# A nanobody against an archaeal DUF5611 protein

A helical histidine sat at the centre of the site on this target, a DUF5611 domain-containing protein from Archaea. Every structure and outcome here was computed, and none was confirmed by experiment.

Target: MNSFEIKRGHGKSLENGGLKSLMEDEFGEINVDGNLFSGSFKGITTIKVEFMSITEIQVETETEPGASPEDTLAAHQAYNRFMENATSFTSKERTKRAKAKAKREAKAAAEKELQS

Starting nanobody: AVQLQASGGGFVQPGGSLRLSCAASGFTFSDYTMGWFRQAPGKEREFVSAISAPGGFPYYADSVKGRFTISRDNSKNTVYLQMNSLRAEDTATYYCAASEEDIALKEGDYDYWGQGTQVTVSS

Folding the sequences together gives this model.
Amino acid sequence: MNSFEIKRGHGKSLENGGLKSLMEDEFGEINVDGNLFSGSFKGITTIKVEFMSITEIQVETETEPGASPEDTLAAHQAYNRFMENATSFTSKERTKRAKAKAKREAKAAAEKELQS
Amino acid sequence: AVQLQASGGGFVQPGGSLRLSCAASGFTFSDYTMGWFRQAPGKEREFVSAISAPGGFPYYADSVKGRFTISRDNSKNTVYLQMNSLRAEDTATYYCAASEEDIALKEGDYDYWGQGTQVTVSS
């Protein structure tokens, strides 16, 4: 699963059924198993969201290979709306933050290796 | 340094199949949309297929729908293009590319490009 940051101050809105409600708005019926939320919608055969903390969700999707272009686009747009509502970041902001995080982690790992 | 290494091209008869691979390094693969383009001699490079980073949403040019399948394996930093029911007009150099854009369907949306692999469909 891929990790996504949640904008500071937004993560509390996902507690107590908030995340499930956002998923239902886009994907319909949502199965809940502890902190794991799953559903499907058009070209998405499975979307899994794990609520790690008020600062992090983890997301995995599987798509229908034979889905029509219309269904693929609808699913992609629903995914983007959900992700923006869940994280308060646009797709571009999520990409920028993921690149910055990866750079920080690589630098930290390099510094730790030098110290050992 | 970013590297995109395409492979899997070759000679095939009409109706045949090939699977292209593109191994990526130098960036966080799971954050990039991956695409395939092709260029035949004397023609402009054209969009073939793309697969988005999060969600893995596949897109296809009209000319290849139902015959080609794009997929990605983020654990191997690799994007694939399964090409079935190949035709003479599929003959081209196939290029893989990577984009920071979530929806990237045009050549100008792509930041990094591979060297390409030749696909020749002939009797």
């Amino acid at each position: 699963m891929n990790s996504f940051e949640i904008k500071r101050g937004h993560g509390k809105s996902l507690e107590n059924g908030g995340l499930k409600s956002l998923m239902e708005d886009e994907f319909g019926e949502i199965n809940v198993d502890g902190n794991l939320f799953s559903g499907s919608f058009k070209g998405i055969t499975t979307i899994k969201v794990e609520f790690m903390s008020i600062t992090e969700i983890q997301v995995e999707t599987e798509t229908e290979p034979g889905a029509s272009p219309e269904d693929t686009l609808a699913a992609h747009q629903a995914y983007n709306r959900f992700m923006e509502n869940a994280t308060s970041f646009t797709s571009k902001e999520r990409t920028k933050r993921a690149k910055a995080k990866a750079k920080r982690e690589a630098k930290a790992a390099a510094e730790k290796e030098l110290q050992s | 340094a970013v590297q995109l290494q395409a492979s899997g091209g070759g000679f095939v008869q009409p109706g045949g199949s090939l699977r292209l691979s593109c191994a990526a390094s130098g960036f966080t693969f799971s954050d990039y949309t991956m695409g395939w383009f092709r260029q035949a001699p004397g023609k402009e490079r054209e969009f073939v297929s793309a697969i988005s980073a999060p969600g893995g949403f596949p897109y296809y040019a009209d000319s290849v729908k139902g015959r080609f399948t794009i997929s990605r394996d983020n654990s191997k930093n690799t994007v694939y293009l399964q090409m079935n029911s190949l035709r003479a007009e599929d003959t081209a150099t196939y290029y893989c590319a990577a984009s920071e854009e979530d929806i990237a369907l045009k050549e100008g949306d792509y930041d990094y490009w591979g060297q390409g692999t030749q696909v020749t469909v002939s009797s």

Numbering runs sequentially along each chain, with no antibody scheme. At the start, the target's His76 was surrounded by the binder's Phe57 and Tyr59 from CDR2 and Asp102 and Ile103 from CDR3. Below, swapped residues belong to the binder and the partners they touch to the target.

## 1. Glu100Gln

Glu100, in CDR3, had no lasting contact with the target. My reading of the prediction was that Glu100Gln left binding about unchanged, so the starting nanobody remained the working design. Glutamine found no partner either, which probably explains why the charge mattered little.

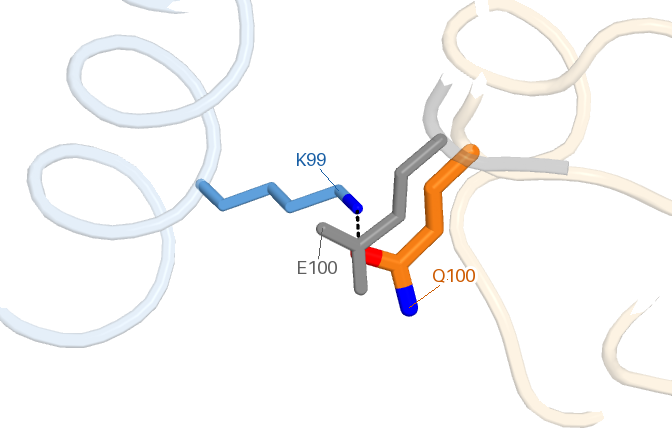
Glu100Gln with target Lys99, showing the old side chain in gray, the new in orange and the target in blue. These views use one predicted model apiece and draw its polar contacts as dashes; the text goes by what most predictions agree on, which may be fewer bonds.

## 2. Gly55His + Asp102Thr

In CDR2, Gly55 made a backbone hydrogen bond to target Thr61, while Asp102 hydrogen-bonded to His76 and Asn80. The pair seemed to leave predicted affinity lower and was dropped. No reliable pose emerged; crowding at 55 and loss of the carboxylate were both plausible causes.

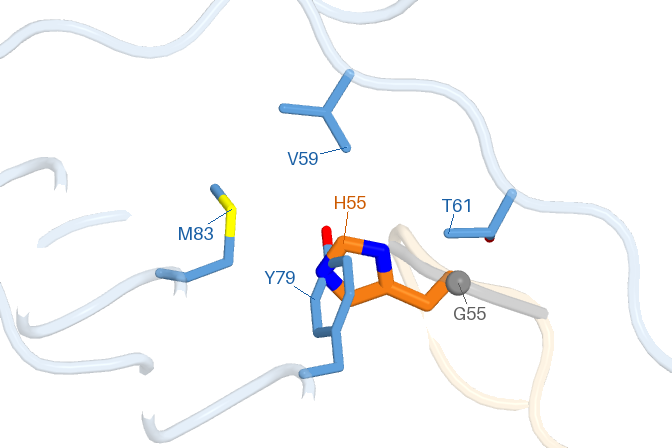
Gly55His, laid onto the earlier design's pose, with target Val59, Thr61, Tyr79 and Met83.

## 3. Ser52Val

Ser52, in CDR2, only grazed target His76. The Ser52Val swap hurt predicted binding and was set aside. The variant could not be placed with confidence, and so faint an original contact did not explain the loss.

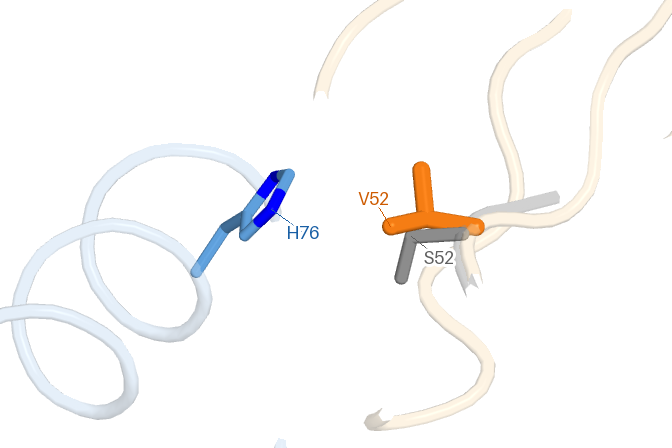
Ser52Val with target His76.

## 4. Gly55Pro

Gly55 held target Thr61 through its backbone alone. With Gly55Pro, binding was expected to increase, and this became the working design. Proline packed against Thr61 and Tyr79 in place of the hydrogen bond. Its compact ring probably added nonpolar contact and may have steadied the loop.

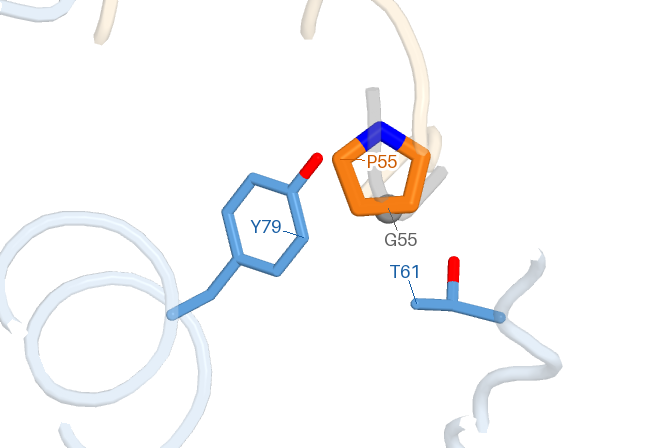
Gly55Pro with target Thr61 and Tyr79.

## 5. Pro55Phe

Pro55 now rested on target Thr61 and Tyr79. I took the prediction to mean that Pro55Phe weakened binding, so proline stayed. Phenylalanine lay against Asn2 and Phe4 instead, apparently too large for proline's place. Binder Tyr59 gained packing on target His76, but binder Asp31 left target Thr95.

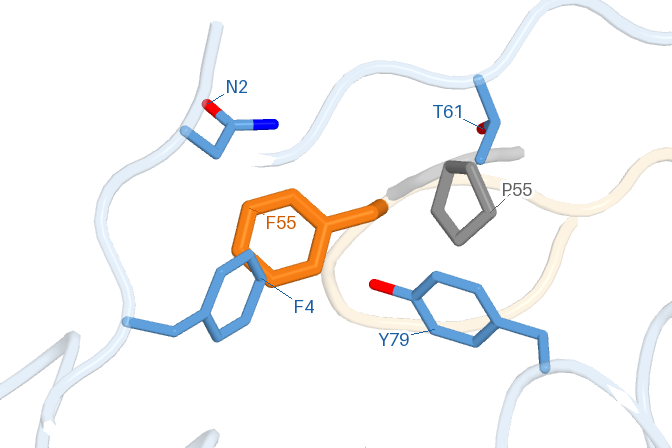
Pro55Phe with target Asn2, Phe4, Thr61 and Tyr79.

## 6. Pro55Trp

Tryptophan replaced the same proline against target Thr61 and Tyr79. It appeared to leave computed affinity far lower and was discarded. There was no dependable pose, though I suspected that the indole had too little room.

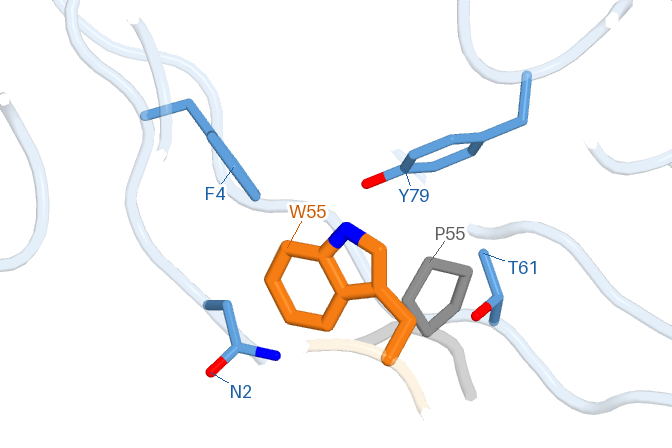
Pro55Trp with target Asn2, Phe4, Thr61 and Tyr79.

## 7. Pro55Asn + Phe57Tyr

Pro55 touched target Thr61 and Tyr79, and Phe57 nestled among Ile44, Thr63, Ala75, His76 and Tyr79. The double swap badly hurt predicted binding and was not kept. The binder's placement became uncertain. An added hydroxyl might suit that largely nonpolar patch poorly, but losing proline could also have been responsible.

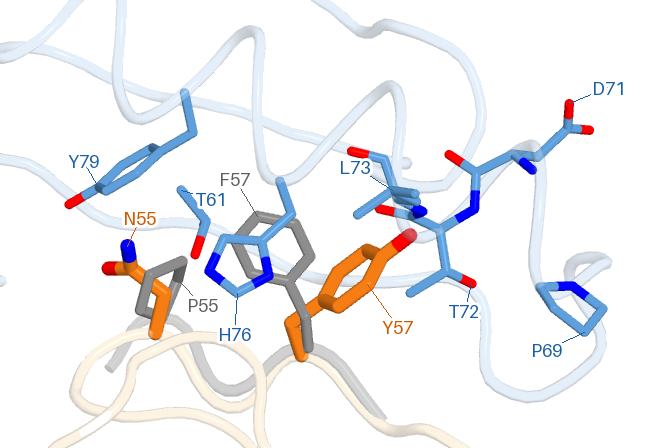
Pro55Asn + Phe57Tyr, laid onto the earlier design's pose, with target residues including Thr61, Thr72, His76 and Tyr79.

## 8. Pro55Glu + Pro58Met

Of these CDR2 prolines, Pro55 lay on target Thr61 and Tyr79, and Pro58 on Thr63. With both swapped, binding was expected to rise, and the pair was carried forward. Glu55 kept the Tyr79 packing and hydrogen-bonded to His76 and Ser91, while Met58 merely brushed Thr63 and Thr72. The new bonds may have outweighed binder Asp102 losing its bond to His76, but neither swap was tested alone.

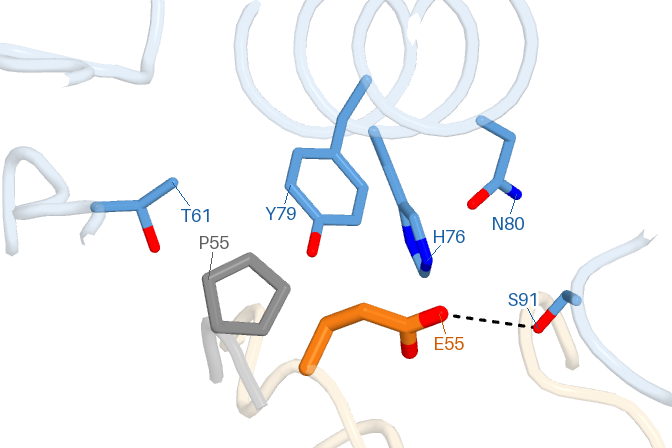
Pro55Glu with target Thr61, His76, Tyr79, Asn80 and Ser91.

## 9. Asp31Thr

Asp31, in CDR1, packed against target Lys99 and formed a salt bridge with it. My reading was that Asp31Thr strengthened predicted binding, and it joined the working design. Threonine packed on Ala98 and Lys99, perhaps because its methyl suited their aliphatic carbons.

Shifts in CDR2 may also have contributed. Binder Pro54 met target Phe4, and Pro54 and Glu55 gained backbone hydrogen bonds to target Asn2 and Thr61 respectively. Glu55 let go of target Ser91, and binder Phe57 of target Ile44 and Thr63.

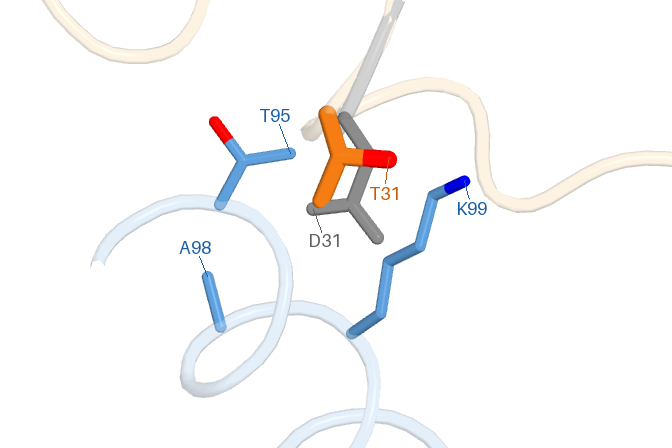
Asp31Thr, with the old binder laid onto the new pose, beside target Thr95, Ala98 and Lys99.

## 10. Tyr32Arg

Tyr32, in CDR1, scarcely reached target Lys99. Tyr32Arg seemed to leave predicted affinity about where it was, so tyrosine stayed. Arginine put a positive charge near the lysine, while CDR2 gained contacts with target Ile44 and Thr63 and lost others with Asn2, Phe4 and Thr45. These effects may have cancelled.

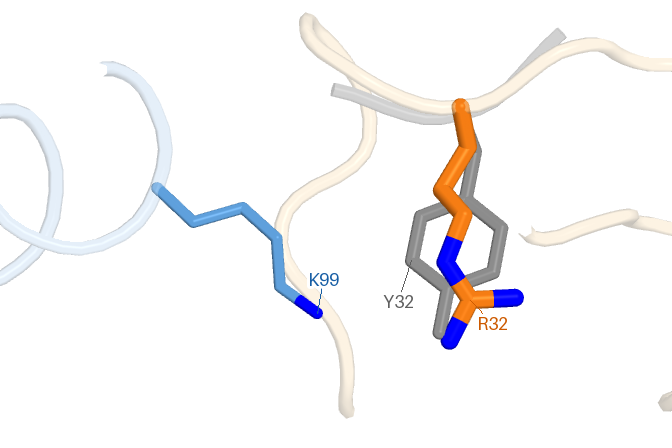
Tyr32Arg with target Lys99.

## 11. Ser52His + Pro54Tyr

Ser52 skimmed target His76, while Pro54 packed on Phe4 and made a backbone bond to Asn2. The combined change hurt modelled binding and was dropped. His52 leaned on His76, and Tyr54 kept proline's partners and added Ala98, so the contacts did not explain the decline.

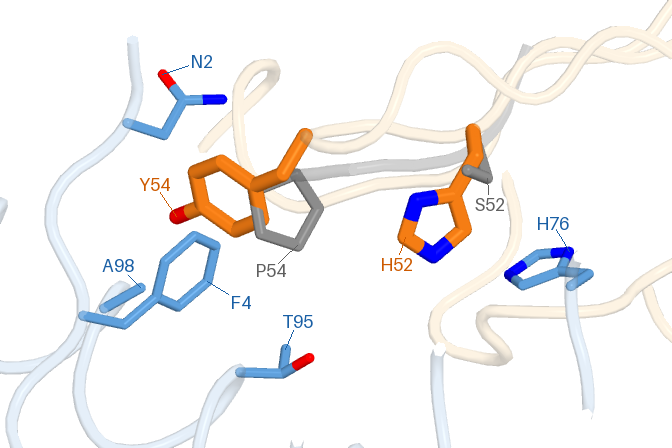
Ser52His + Pro54Tyr with target Asn2, Phe4, His76, Thr95 and Ala98.

## 12. Pro54Leu + Glu55Ser

Pro54 met target Asn2 and Phe4; Glu55 had its backbone bond to Thr61, packing on Tyr79 and a salt bridge to Arg94. Once both were swapped, binding was expected to increase, giving a new working design.

Leu54 added packing on Ala98. Ser55 kept Thr61 and Tyr79 and traded the salt bridge for a hydrogen bond to His76, to which binder Asp102 also bonded again. Either the extra packing or the fuller bonding around the histidine could have accounted for the gain.

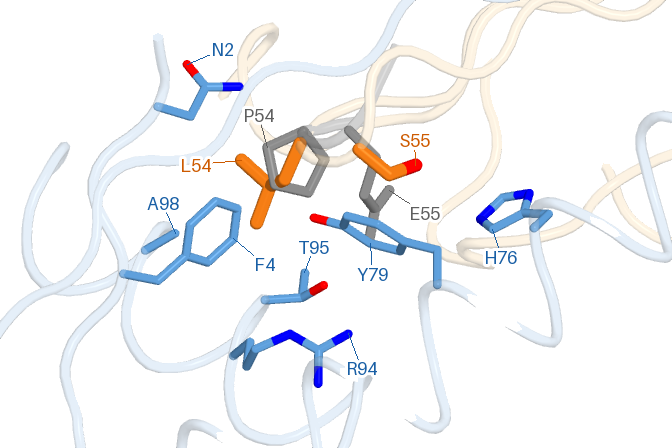
Pro54Leu + Glu55Ser with target residues including Phe4, His76, Tyr79, Arg94 and Ala98.

## 13. Thr31Trp

Thr31 sat against target Ala98 and Lys99. I judged from the prediction that Thr31Trp greatly weakened binding, and threonine stayed. Tryptophan kept only Lys99, while binder Phe57 lost target Thr45 and binder Asp102 its bond to target Ser91. The bulky ring may have nudged the whole binder.

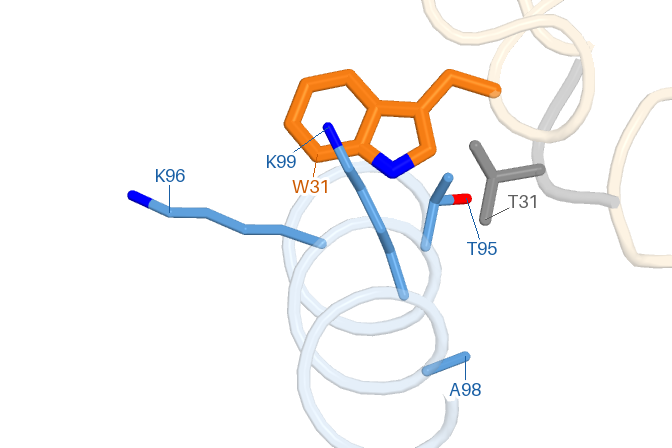
Thr31Trp with target Thr95, Lys96, Ala98 and Lys99.

## 14. Glu101Arg + Asp102Phe

In CDR3, Glu101 had no regular partner, whereas Asp102 hydrogen-bonded to target His76, Asn80 and Ser91. The pair appeared to leave computed affinity far lower and was discarded. No trustworthy pose resulted. Phenylalanine cannot make those bonds, which seemed the likelier cause, though the charge reversal at 101 was not excluded.

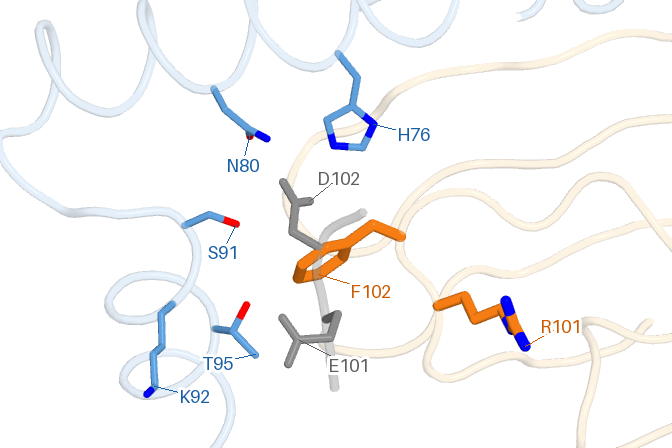
Glu101Arg + Asp102Phe with target His76, Asn80, Ser91, Lys92 and Thr95.

## 15. Leu54Phe + Ile103Leu

Leu54 packed on target Phe4 and Ala98 and bonded through its backbone to Asn2; Ile103 covered Leu73 and His76. This change sharply hurt predicted binding and was not kept. Leu103 held the same partners, while Phe54 added Thr95 but lost the Asn2 bond. The ring may have displaced CDR2, although the two effects could not be separated.

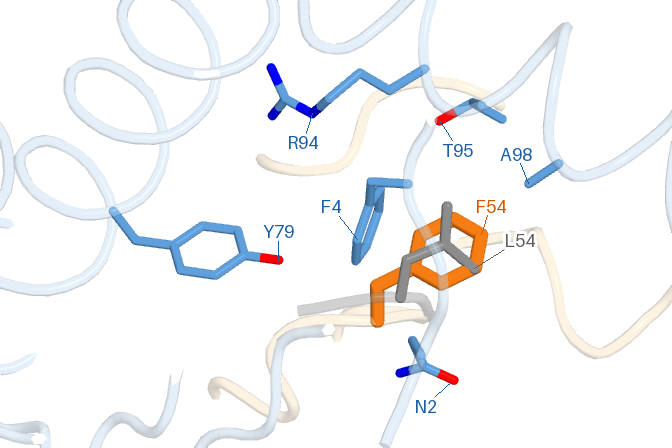
Leu54Phe with target residues including Asn2, Phe4, Thr95 and Ala98.

## 16. Ser55Gln + Tyr59Asp

Both old residues hydrogen-bonded to target His76, with Ser55 also touching Thr61 and Tyr79, and Tyr59 touching Thr72 and Leu73. With both replaced, binding was expected to fall far below that of the working design, which stood. Without a credible pose, I could only suspect the lost aromatic ring, the longer side chain at 55, or both.

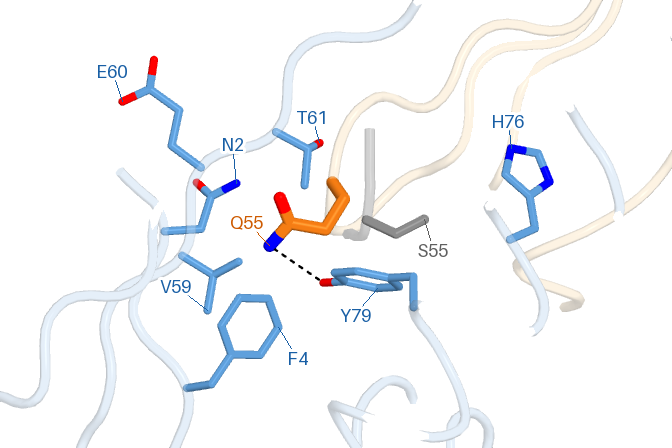
Ser55Gln with target residues including Thr61, His76 and Tyr79.

## 17. Ser55Glu + Ala104Thr

Ser55 engaged target Thr61, His76 and Tyr79, while Ala104 in CDR3 made no stable contact. My reading was that the pair greatly weakened predicted binding, and it was dropped. Glu55 lacked the His76 bond, binder Leu54 came off target Phe4, and Thr104 found no partner. Glutamate had served earlier beside Pro54, so it may have suited Leu54 poorly, or Thr104 may have disturbed CDR3.

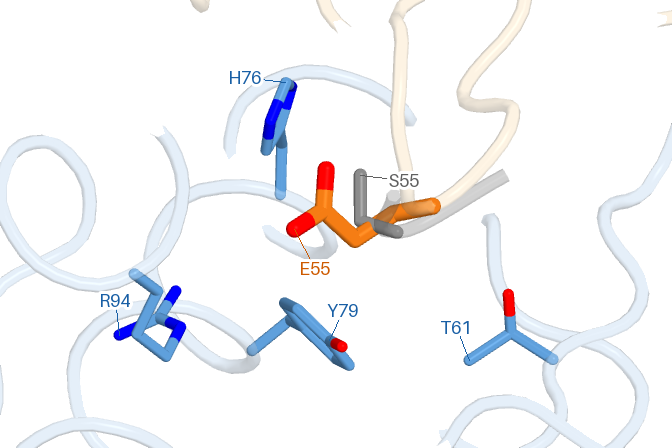
Ser55Glu with target Thr61, His76, Tyr79 and Arg94.

## 18. Tyr59Asn

Tyr59 lay across target Thr72, Leu73 and His76 and hydrogen-bonded to the histidine. Tyr59Asn seemed to leave modelled affinity far lower, so tyrosine stayed. Asparagine hardly reached Thr72 and His76, and binder Ser55 lost its His76 bond too. The amide was probably too short to cover this helix face.

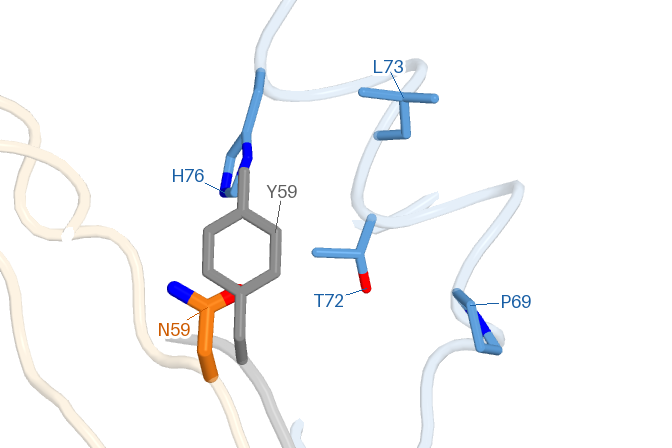
Tyr59Asn with target Pro69, Thr72, Leu73 and His76.

## 19. Tyr59Arg

In this step arginine replaced the same tyrosine on target Thr72, Leu73 and His76. The swap hurt predicted binding and was not adopted. Arginine retained the hydrogen bond and the packing on Thr72 and His76 but missed Leu73. Its reach may explain why it cost less than asparagine.

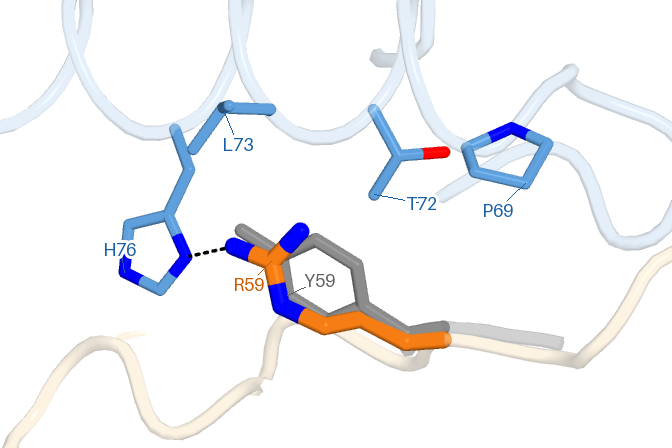
Tyr59Arg with target Pro69, Thr72, Leu73 and His76.

## What this target wants from a binder

The best design was that of step 12, carrying Asp31Thr + Pro54Leu + Gly55Ser + Pro58Met relative to the start. It was predicted to bind far better than the starting nanobody, with a confidently modelled interface.

Final nanobody: AVQLQASGGGFVQPGGSLRLSCAASGFTFSTYTMGWFRQAPGKEREFVSAISALSGFMYYADSVKGRFTISRDNSKNTVYLQMNSLRAEDTATYYCAASEEDIALKEGDYDYWGQGTQVTVSS

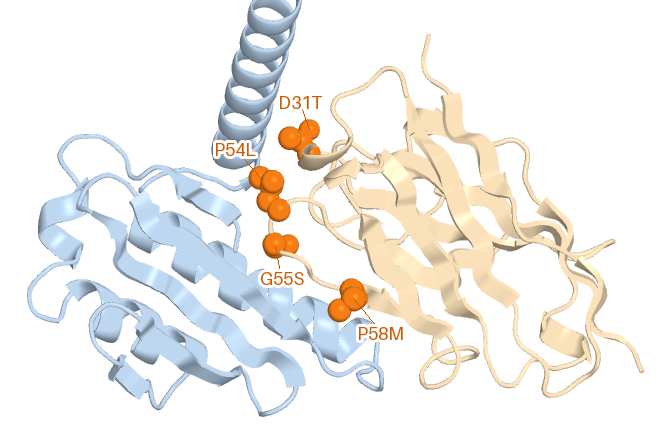
The whole final complex, with the target pale blue, the binder pale orange and the side chains that differ from the start as orange spheres.

The predictions favored enclosing target His76 with both hydrogen bonds and packing. On the binder, that meant a small polar serine at 55, a tyrosine at 59 that also covered target Thr72 and Leu73, and an aspartate at 102 that also reached target Asn80 and Ser91. The binder's nonpolar Phe57 and Ile103 completed the enclosure, though 57, 102 and 103 were never swapped alone. At the edge, the predictions favored a compact threonine at 31 against target Ala98 and Lys99 and, together with Ser55, an aliphatic leucine at 54 against target Phe4 and Ala98.

They disfavored large aromatics at 31 and 55, valine at 52, and replacing Tyr59. Pairs that put an aromatic at 54 or removed Phe57 or Asp102 also fared poorly. Salt bridges to target Lys99 and Arg94 were each lost in a step that improved predicted binding, suggesting that a close fit mattered more here than pairing those charges.